The target was ribosomal RNA small subunit methyltransferase H from Bacillota.

Target sequence: MTQEELQGLLTDNADEPNAFILARAMISARKKGVPLNTTTQLRDVIKDALKVLPSQNREEEIKKACQRCFQALRIEVNHELEALYVFLEKLPSVLASGGRVAILTFHSGEDRLVKKSFQHLYREGVYREIAPDPIRPSQEECNSNSRARSANLRWAIKA

Starting minibinder sequence: DDDDDDEDLKAIIAIFADALKKQGFDLNKVGFDKLSEVKNKSIEEIRKAAKKKGMSDGKYFIVILSN

In silico complex, binder last:
């Protein structure tokens, strides 16, 4: 996700008045290898980014910014999961008989949706074969590519 | 930075290349789509988009999800 995309997300989903400053800080933190996986990690980035604002009401503005950022990110996660669910329902109709699909996910919630969809449709005979387990990168590949650590690949073959 | 994301995704797909080939994918005839590009399209629109990109007509389809 680019800085401009993140700024738009904060603006559109939560009306964040400091969207530019916060998006820049979050992207900068990610480039330095700082994980933004917890509410505490995100709060710390927001707090540091807003130190450049006038000190009056700064503490209250940080609290509000945290609430808006958490809301914006939660809305985006829920929207992506809903879109994935709808797509998974359409997917068999996109494939020809004997057609093959592979889905690469970077989040356990996404992987769970794909797993359940493939298993259900396999049981109904819609898919003739599905991957029994997710395919993951080797340990060496995970060490050399941080995005690979969360990657899961699942495949299915249309009946 | 869509171009940087695409090169990054290609590198990660390359990690899985042998597994995909073992499952019968012809990597020269497939492309990849992000969920954002297909989520609101009808089935026919998805098939047209895949043909326009040079993907197999319903035989091979790869979907890439971002967070």
């Amino acid at each position: 996700m680019t800085q401009e995309e993140l700024q738009g997300l904060l603006t559109d989903n939560a009306d964040e008045p400091n969207a530019f400053i916060l998006a820049r800080a979050m992207i900068s933190a990610r480039k330095k290898g700082v994980p933004l996986n917890t509410t505490t990690q995100l709060r710390d980035v927001i707090k540091d980014a807003l130190k450049v604002l006038p000190s009056q009401n700064r503490e209250e503005e940080i609290k509000k910014a945290c609430q808006r950022c958490f809301q914006a990110l939660r809305i985006e996660v829920n929207h992506e999961l809903e879109a994935l669910y709808v797509f998974l329902e359409k997917l068999p109709s996109v494939l020809a008989s004997g057609g093959r699909v592979a889905i690469l996910t970077f989040h356990s919630g996404e992987d769970r949706l794909v797993k359940k969809s493939f298993q259900h449709l396999y049981r109904e005979g819609v898919y003739r074969e599905i991957a029994p387990d997710p395919i993951r990168p080797s340990q060496e590949e995970c060490n050399s590519n941080s995005r690979a650590r969360s990657a899961n690949l699942r495949w299915a073959i249309k009946a | 930075d869509d171009d940087d994301d695409d090169e990054d995704l290609k590198a990660i797909i390359a990690i899985f290349a042998d597994a995909l080939k073992k499952q019968g994918f012809d990597l020269n005839k497939v492309g990849f789509d992000k969920l954002s590009e297909v989520k609101n399209k009808s089935i026919e629109e998805i098939r047209k988009a895949a043909k326009k990109k040079g993907m197999s007509d319903g035989k091979y389809f790869i979907v890439i999800l971002s967070n």

All structures and outcomes were computed rather than measured, with the effect of each replacement inferred from how a model rated the predicted interface.

## Trial 1: I46P and F61W

The replacements I46P and F61W were together predicted to destabilize the complex. In the starting design, which served as the parent, binder Ile46 touched target Val94 from the second helix, and Phe61, on the binder's strand, lay against target Phe87, Leu91 and Val101. The variant could not be placed reliably. Proline may have disrupted the helix, or tryptophan may have been too bulky, but their effects could not be separated.

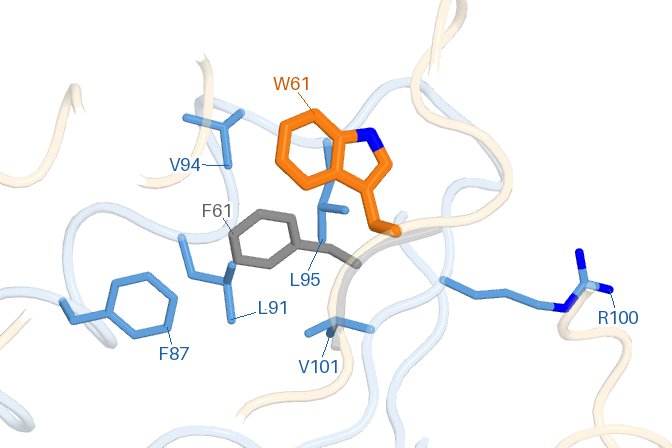
F61W near target Phe87, Leu91 and Val101, with the old side chain in gray, the new one in orange and target residues in blue. Dashes in these pictures mark polar contacts in a single prediction; the discussion ignores those that don't recur across predictions.

## Trial 2: F16E and L20F

Combining F16E with L20F was computed to be unfavorable. Both positions lay in the binder's first helix, where Phe16 had nestled among target Leu104, Ile135, Arg136, Pro137, Ala151 and Leu153, and Leu20 had also met Leu153. No dependable pose emerged. Burying a carboxylate in this largely nonpolar patch would probably be costly, although the larger residue at position 20 could also have contributed.

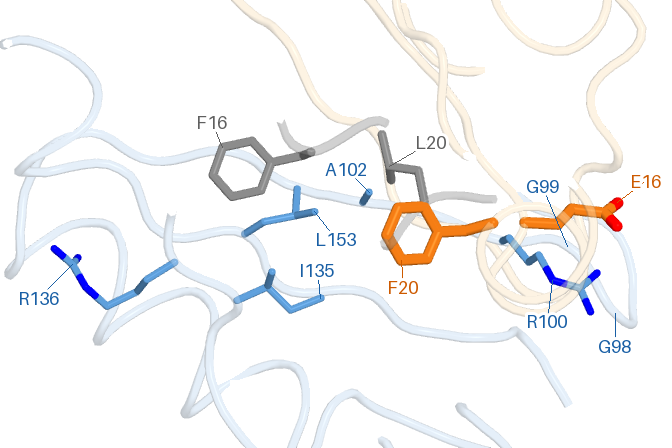
F16E and L20F laid onto the parent's pose, near target Ala102, Ile135, Arg136 and Leu153.

## Trial 3: L9W

L9W was predicted to be tolerated without benefit, and the parent was kept. Leu9, in the binder's first helix, had rested against target Phe106. Tryptophan preserved that contact and also reached target Arg147, which suggested that covering more surface here was worth little.

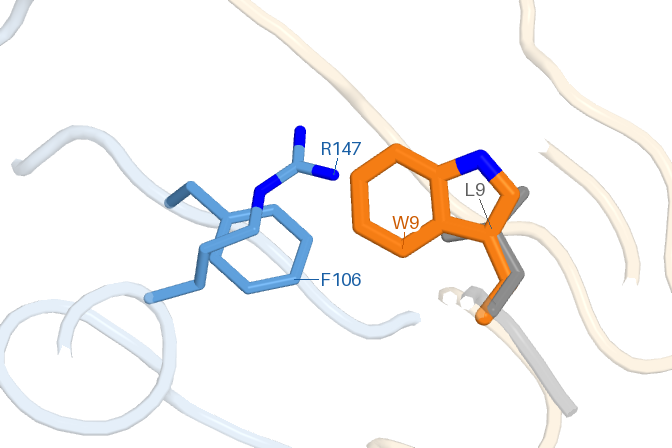
L9W beside target Phe106 and Arg147.

## Trial 4: I15V and N40T

The variant carrying I15V and N40T underperformed in silico. Binder Ile15 had contacted target Pro137 and Glu141 from the first helix, whereas the binder's loop residue Asn40 only grazed target Lys90. Valine, being one carbon smaller, may have loosened the helix's fit, but with two replacements and an uncertain pose the cause remained open.

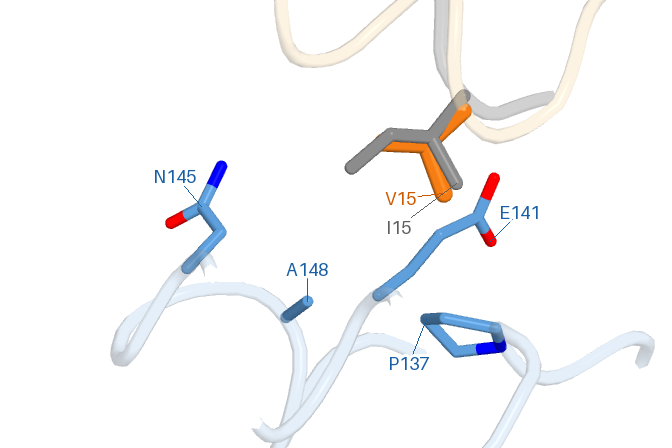
I15V with target Pro137, Glu141, Asn145 and Ala148.

## Trial 5: L9A and L20E

L9A together with L20E was predicted to be damaging. The two binder leucines had supplied hydrophobic contacts with target Phe106 and Leu153, respectively, and the variant found no trustworthy placement. Alanine removed most of one side chain, while glutamate introduced a charge where the parent faced a nonpolar surface. Either could have accounted for the loss.

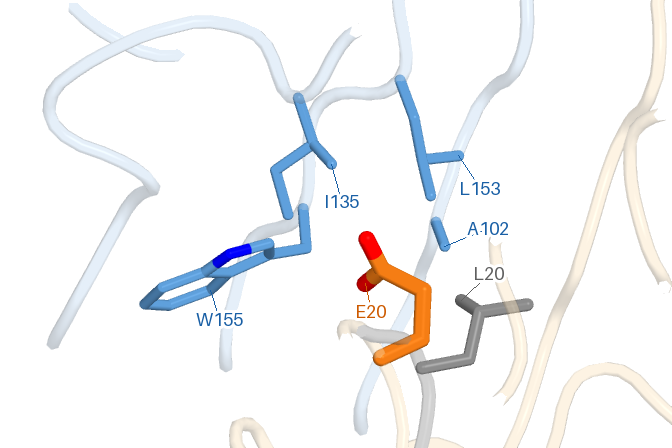
L20E among target Ala102, Ile135, Leu153 and Trp155.

## Trial 6: F61Y

F61Y was predicted to stabilize the complex, and this variant became the parent. Like phenylalanine, binder Tyr61 lay against target Phe87, Leu91 and Val101 and formed backbone hydrogen bonds with target Arg100 and Ala102. Elsewhere, binder Arg47 exchanged a hydrogen bond to the backbone of target Ser93 for contact with Val94, and binder Leu65 lost touch with target Ile103. The new hydroxyl had no evident partner, so the contacts did not readily explain the gain.

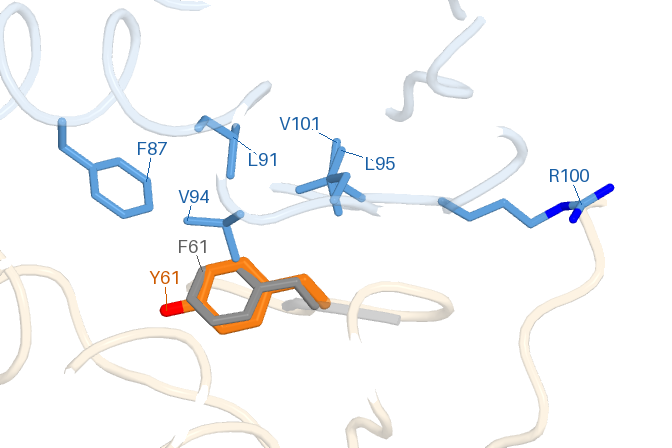
F61Y surrounded by target Phe87, Leu91, Val94 and Val101.

## Trial 7: I15K and Q23E

The pair I15K and Q23E was computed to be strongly unfavorable. In the parent's first helix, Ile15 met target Pro137 and Glu141, while Gln23 leaned on target Trp155 and hydrogen bonded through its backbone to target Arg100. Although each new charge might have complemented a neighbor, Glu141 or Arg100, the variant had no reliable pose. Lost nonpolar contact or the cost of stripping water from charged groups may have outweighed any attraction.

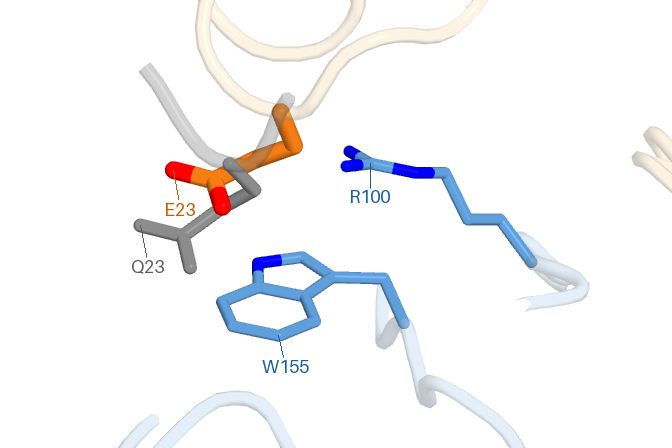
Q23E next to target Arg100 and Trp155.

## Trial 8: L9A and Y61I

With L9A and Y61I, the design underperformed the parent in silico. Binder Ala9 gave up leucine's contact with target Phe106 and only brushed Arg147. Binder Ile61 retained the strand's backbone hydrogen bonds and its contact with target Val101, but shifted from target Phe87 and Leu91 to Val94 and Leu95. Contacts gained elsewhere did not compensate, and this trial alone could not divide the loss between the replacements.

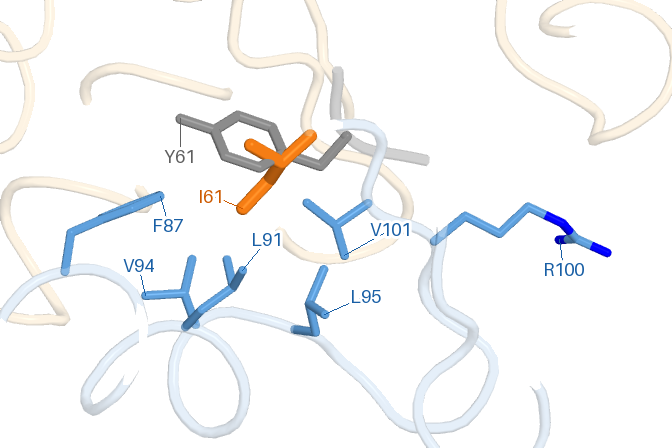
Y61I with target Phe87, Leu91, Val94 and Leu95.

## Trial 9: Q23L and L65N

Q23L with L65N was computed to be roughly neutral, and neither was carried forward. Binder Leu23 reproduced glutamine's contacts with target Arg100 and Trp155. Just beyond the binder's strand, Asn65 lost leucine's contacts with target Leu84 and Thr105, but kept the backbone bond to Leu104 and added a hydrogen bond to Glu110. The polar interaction may have offset the lost packing.

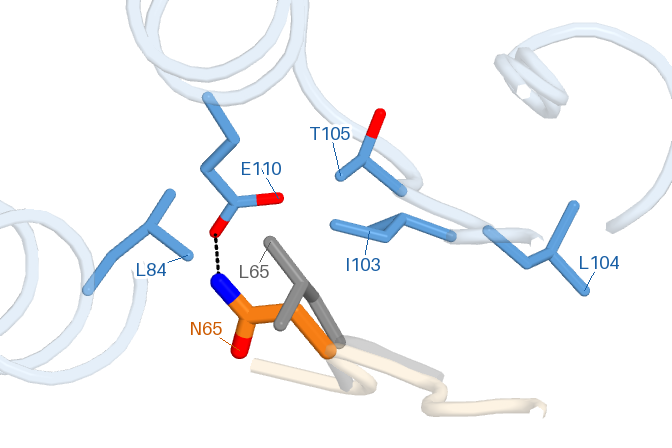
L65N near target Leu84, Leu104, Thr105 and Glu110.

## Trial 10: Y61I

On its own, Y61I was predicted to destabilize the complex. Binder Ile61 again contacted target Val94 and Leu95 in place of Phe87 and Leu91, with its backbone bonds intact. This replacement was therefore enough to cause a loss without L9A. A short, branched side chain apparently could not fill this hydrophobic site as the tyrosine ring had.

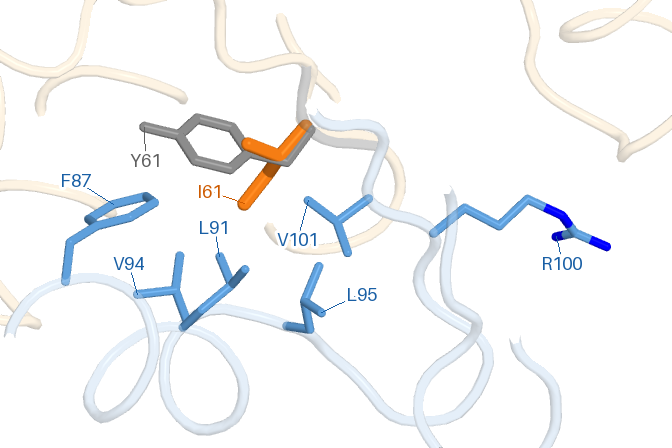
Y61I among target Phe87, Leu91, Val94, Leu95 and Val101.

## Trial 11: Q23H

Q23H performed about as well as the parent in silico and was not adopted. Binder His23 still lay against target Trp155 and bonded to target Arg100. That hydrogen bond came from the binder's backbone, which may explain why several uncharged side chains could serve at this position.

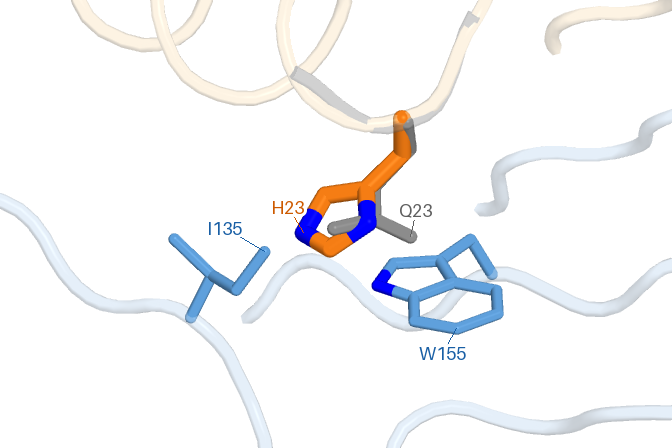
Q23H beside target Ile135 and Trp155.

## Trial 12: L9N and L65M

L9N and L65M were jointly predicted to be advantageous, and both entered the parent alongside Tyr61. Binder Asn9 traded the hydrophobic contact with target Phe106 for a hydrogen bond to target Arg147. Binder Met65 preserved leucine's contacts with target Leu84, Thr105 and Glu110, as well as the backbone bond to Leu104.

Binder Ile12, Ile15 and Leu35 also picked up target Ala148, Asn145 and Ala83, respectively, while binder Tyr61 lost target Leu91. The new hydrogen bond may have settled the first helix, and flexible methionine may have fitted its site more easily, but neither could be credited alone.

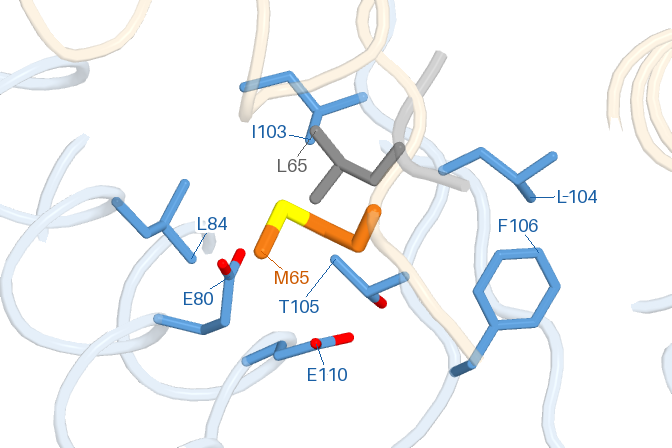
L65M with target Leu84, Leu104, Thr105 and Glu110.

## Trial 13: L20H

L20H was predicted to be severely damaging. Binder Leu20 had sat against target Leu153, and with histidine there the binder could no longer be positioned with confidence. A rigid, polar ring probably made a poor substitute for an aliphatic side chain at this spot, consistent with the losses in the earlier pairs containing L20F and L20E.

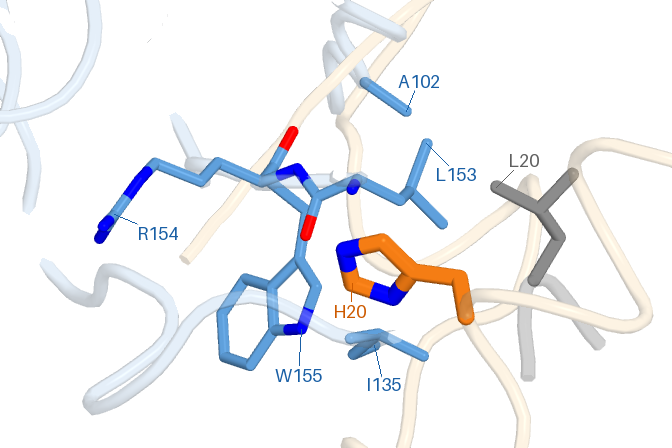
L20H laid onto the parent's pose, near target Ala102, Ile135, Leu153 and Trp155.

## Trial 14: Y61I

Introduced into the parent bearing Asn9 and Met65, Y61I was again computed to be unfavorable. Binder Ile61 lost tyrosine's contact with target Phe87 and turned toward Val94 and Leu95, keeping Val101 and the backbone bonds. Every isoleucine variant had lacked this contact with Phe87, which supported the inference that the site preferred a six-membered aromatic ring.

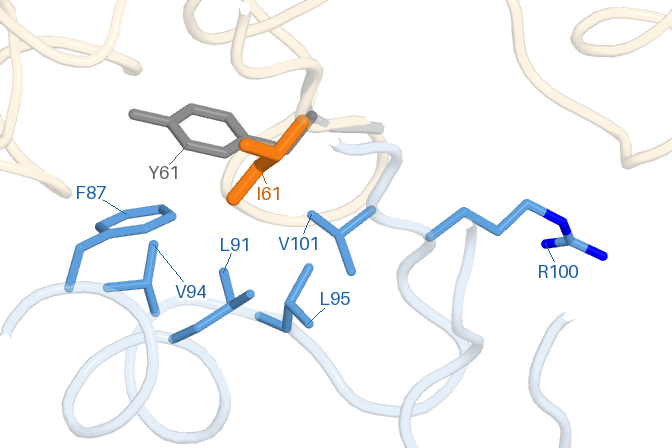
Y61I near target Phe87, Val94, Leu95 and Val101.

## Trial 15: F25V

F25V was predicted to destabilize the complex greatly. From the loop after the first helix, binder Phe25 had spanned target Arg100, Val101 and Ala102, the same stretch that paired with the binder's strand. Valine made no lasting contact with the target, and binder Ile15 also lost target Asn145. Although still hydrophobic, valine seemed too short to reach the surface that the ring had covered.

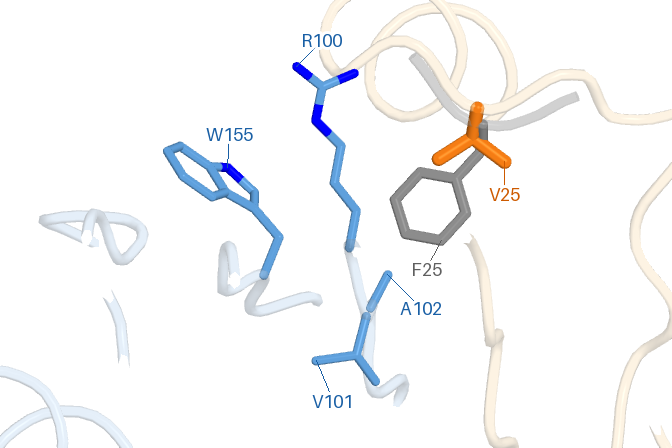
F25V with target Arg100, Val101, Ala102 and Trp155.

## Trial 16: L20Y

L20Y underperformed by a wide margin in silico. Binder Tyr20 kept the contact with target Leu153 and added Ala102, while binder Phe25 gained target Trp155 and binder Arg47 lost target Val94. These contacts did not account for so large a drop. Crowding or a poorly solvated hydroxyl was plausible, since every variant with a ring or a charge at position 20 had fared worse than its parent.

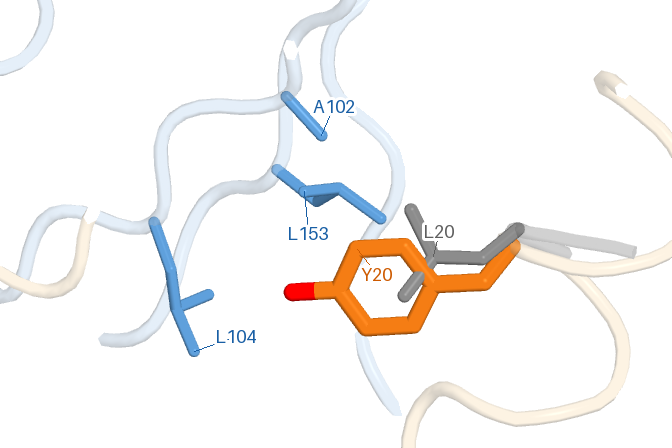
L20Y beside target Ala102, Leu104 and Leu153.

## Trial 17: L35F

L35F was computed to be favorable and was carried into the parent. This binder loop position touched target Ala83, Leu84 and Phe87 both before and after the replacement. With the partners unchanged, the gain may have come from fuller coverage of the hydrophobic face of that target helix, perhaps helped by an aromatic interaction with Phe87.

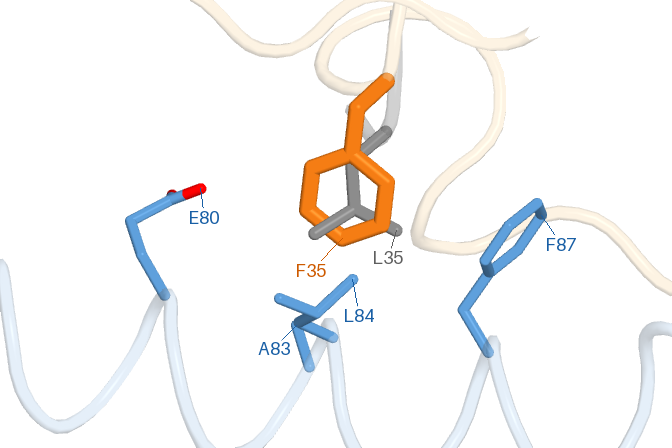
L35F alongside target Glu80, Ala83, Leu84 and Phe87.

## Trial 18: R47K

R47K was predicted to be tolerated but offered no advantage, so arginine stayed. In the binder's second helix, Lys47 maintained the contact with target Val94 and added a hydrogen bond to the backbone of target Ser93. Binder Tyr61, whose partners varied between predictions, picked up target Phe87. The Ser93 bond had appeared in both neutral and unfavorable variants and seemed to count for little.

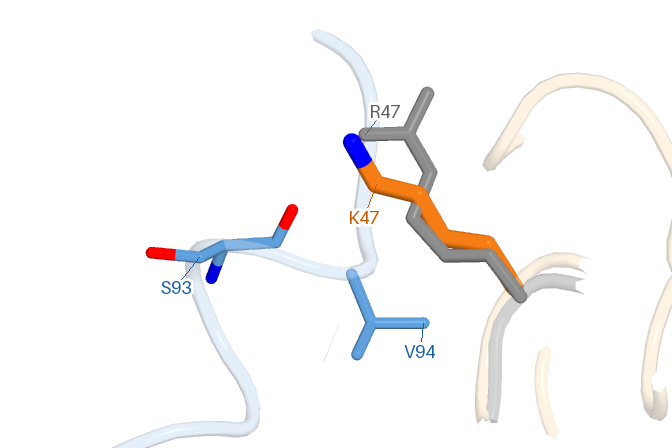
R47K next to target Ser93 and Val94.

## Trial 19: D5E

D5E made no appreciable difference in silico, and the parent was retained. Near the start of the binder's first helix, neither aspartate nor glutamate engaged the target consistently. Lengthening the side chain while keeping its charge presumably left the interface undisturbed.

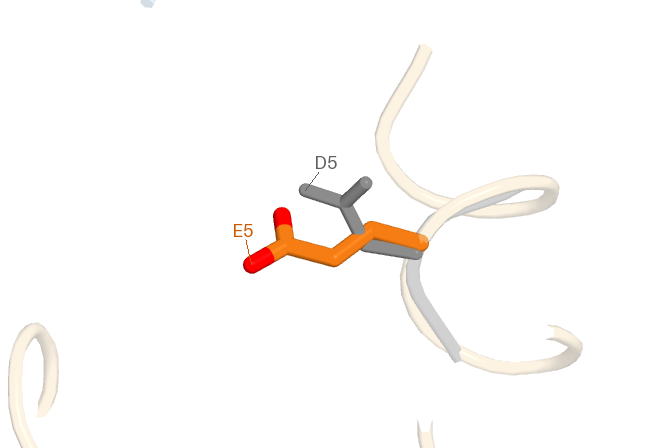
D5E, with no target residue close enough to be drawn.

## The resulting design

The best design was the one from trial 17, carrying L9N, L35F, F61Y and L65M. It far outperformed the starting design in silico, and its interface was predicted with confidence.

Final sequence: DDDDDDEDNKAIIAIFADALKKQGFDLNKVGFDKFSEVKNKSIEEIRKAAKKKGMSDGKYYIVIMSN

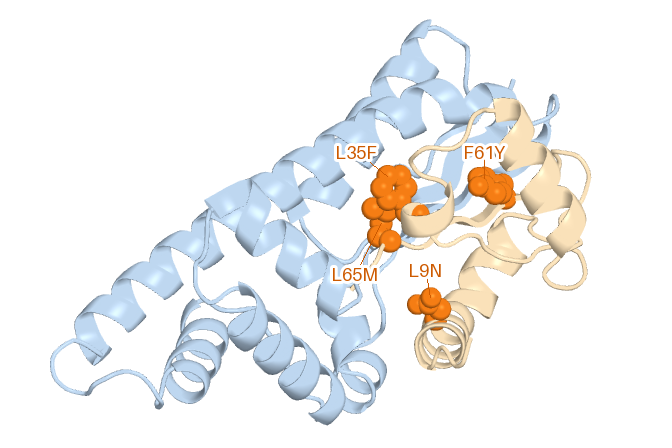
The whole final complex, with the target in pale blue, the binder in pale orange and the side chains that differ from the start as orange spheres.

## What the predictions favored

The predictions favored a binder that paired its backbone with target Arg100, Ala102 and Leu104, through binder positions 59, 61, 63 and 65, and flanked that pairing with well-fitted hydrophobic side chains. Aromatic rings were preferred at several binder positions: tyrosine at 61 beside target Val101, phenylalanine at 25 over target Arg100 to Ala102, and phenylalanine at 35 against target Ala83, Leu84 and Phe87.

In the binder's first helix, leucine was the best residue tried at position 20, facing target Leu153. Binder Ile15 and Phe16 also appeared worth keeping, although they were only changed in paired replacements. Binder Asn9, bonded to target Arg147, and Met65 were favored as a pair, while binder positions 5, 23 and 47 accepted modest changes without gain.

The clearest things to avoid were polar rings at position 20 and short, branched side chains in place of the rings at 25 and 61. Less directly, the predictions argued against new charges on the first helix's contact face. Extra contacts alone were a poor guide to predicted binding, which appeared to depend more on matching each side chain's shape and polarity to its site.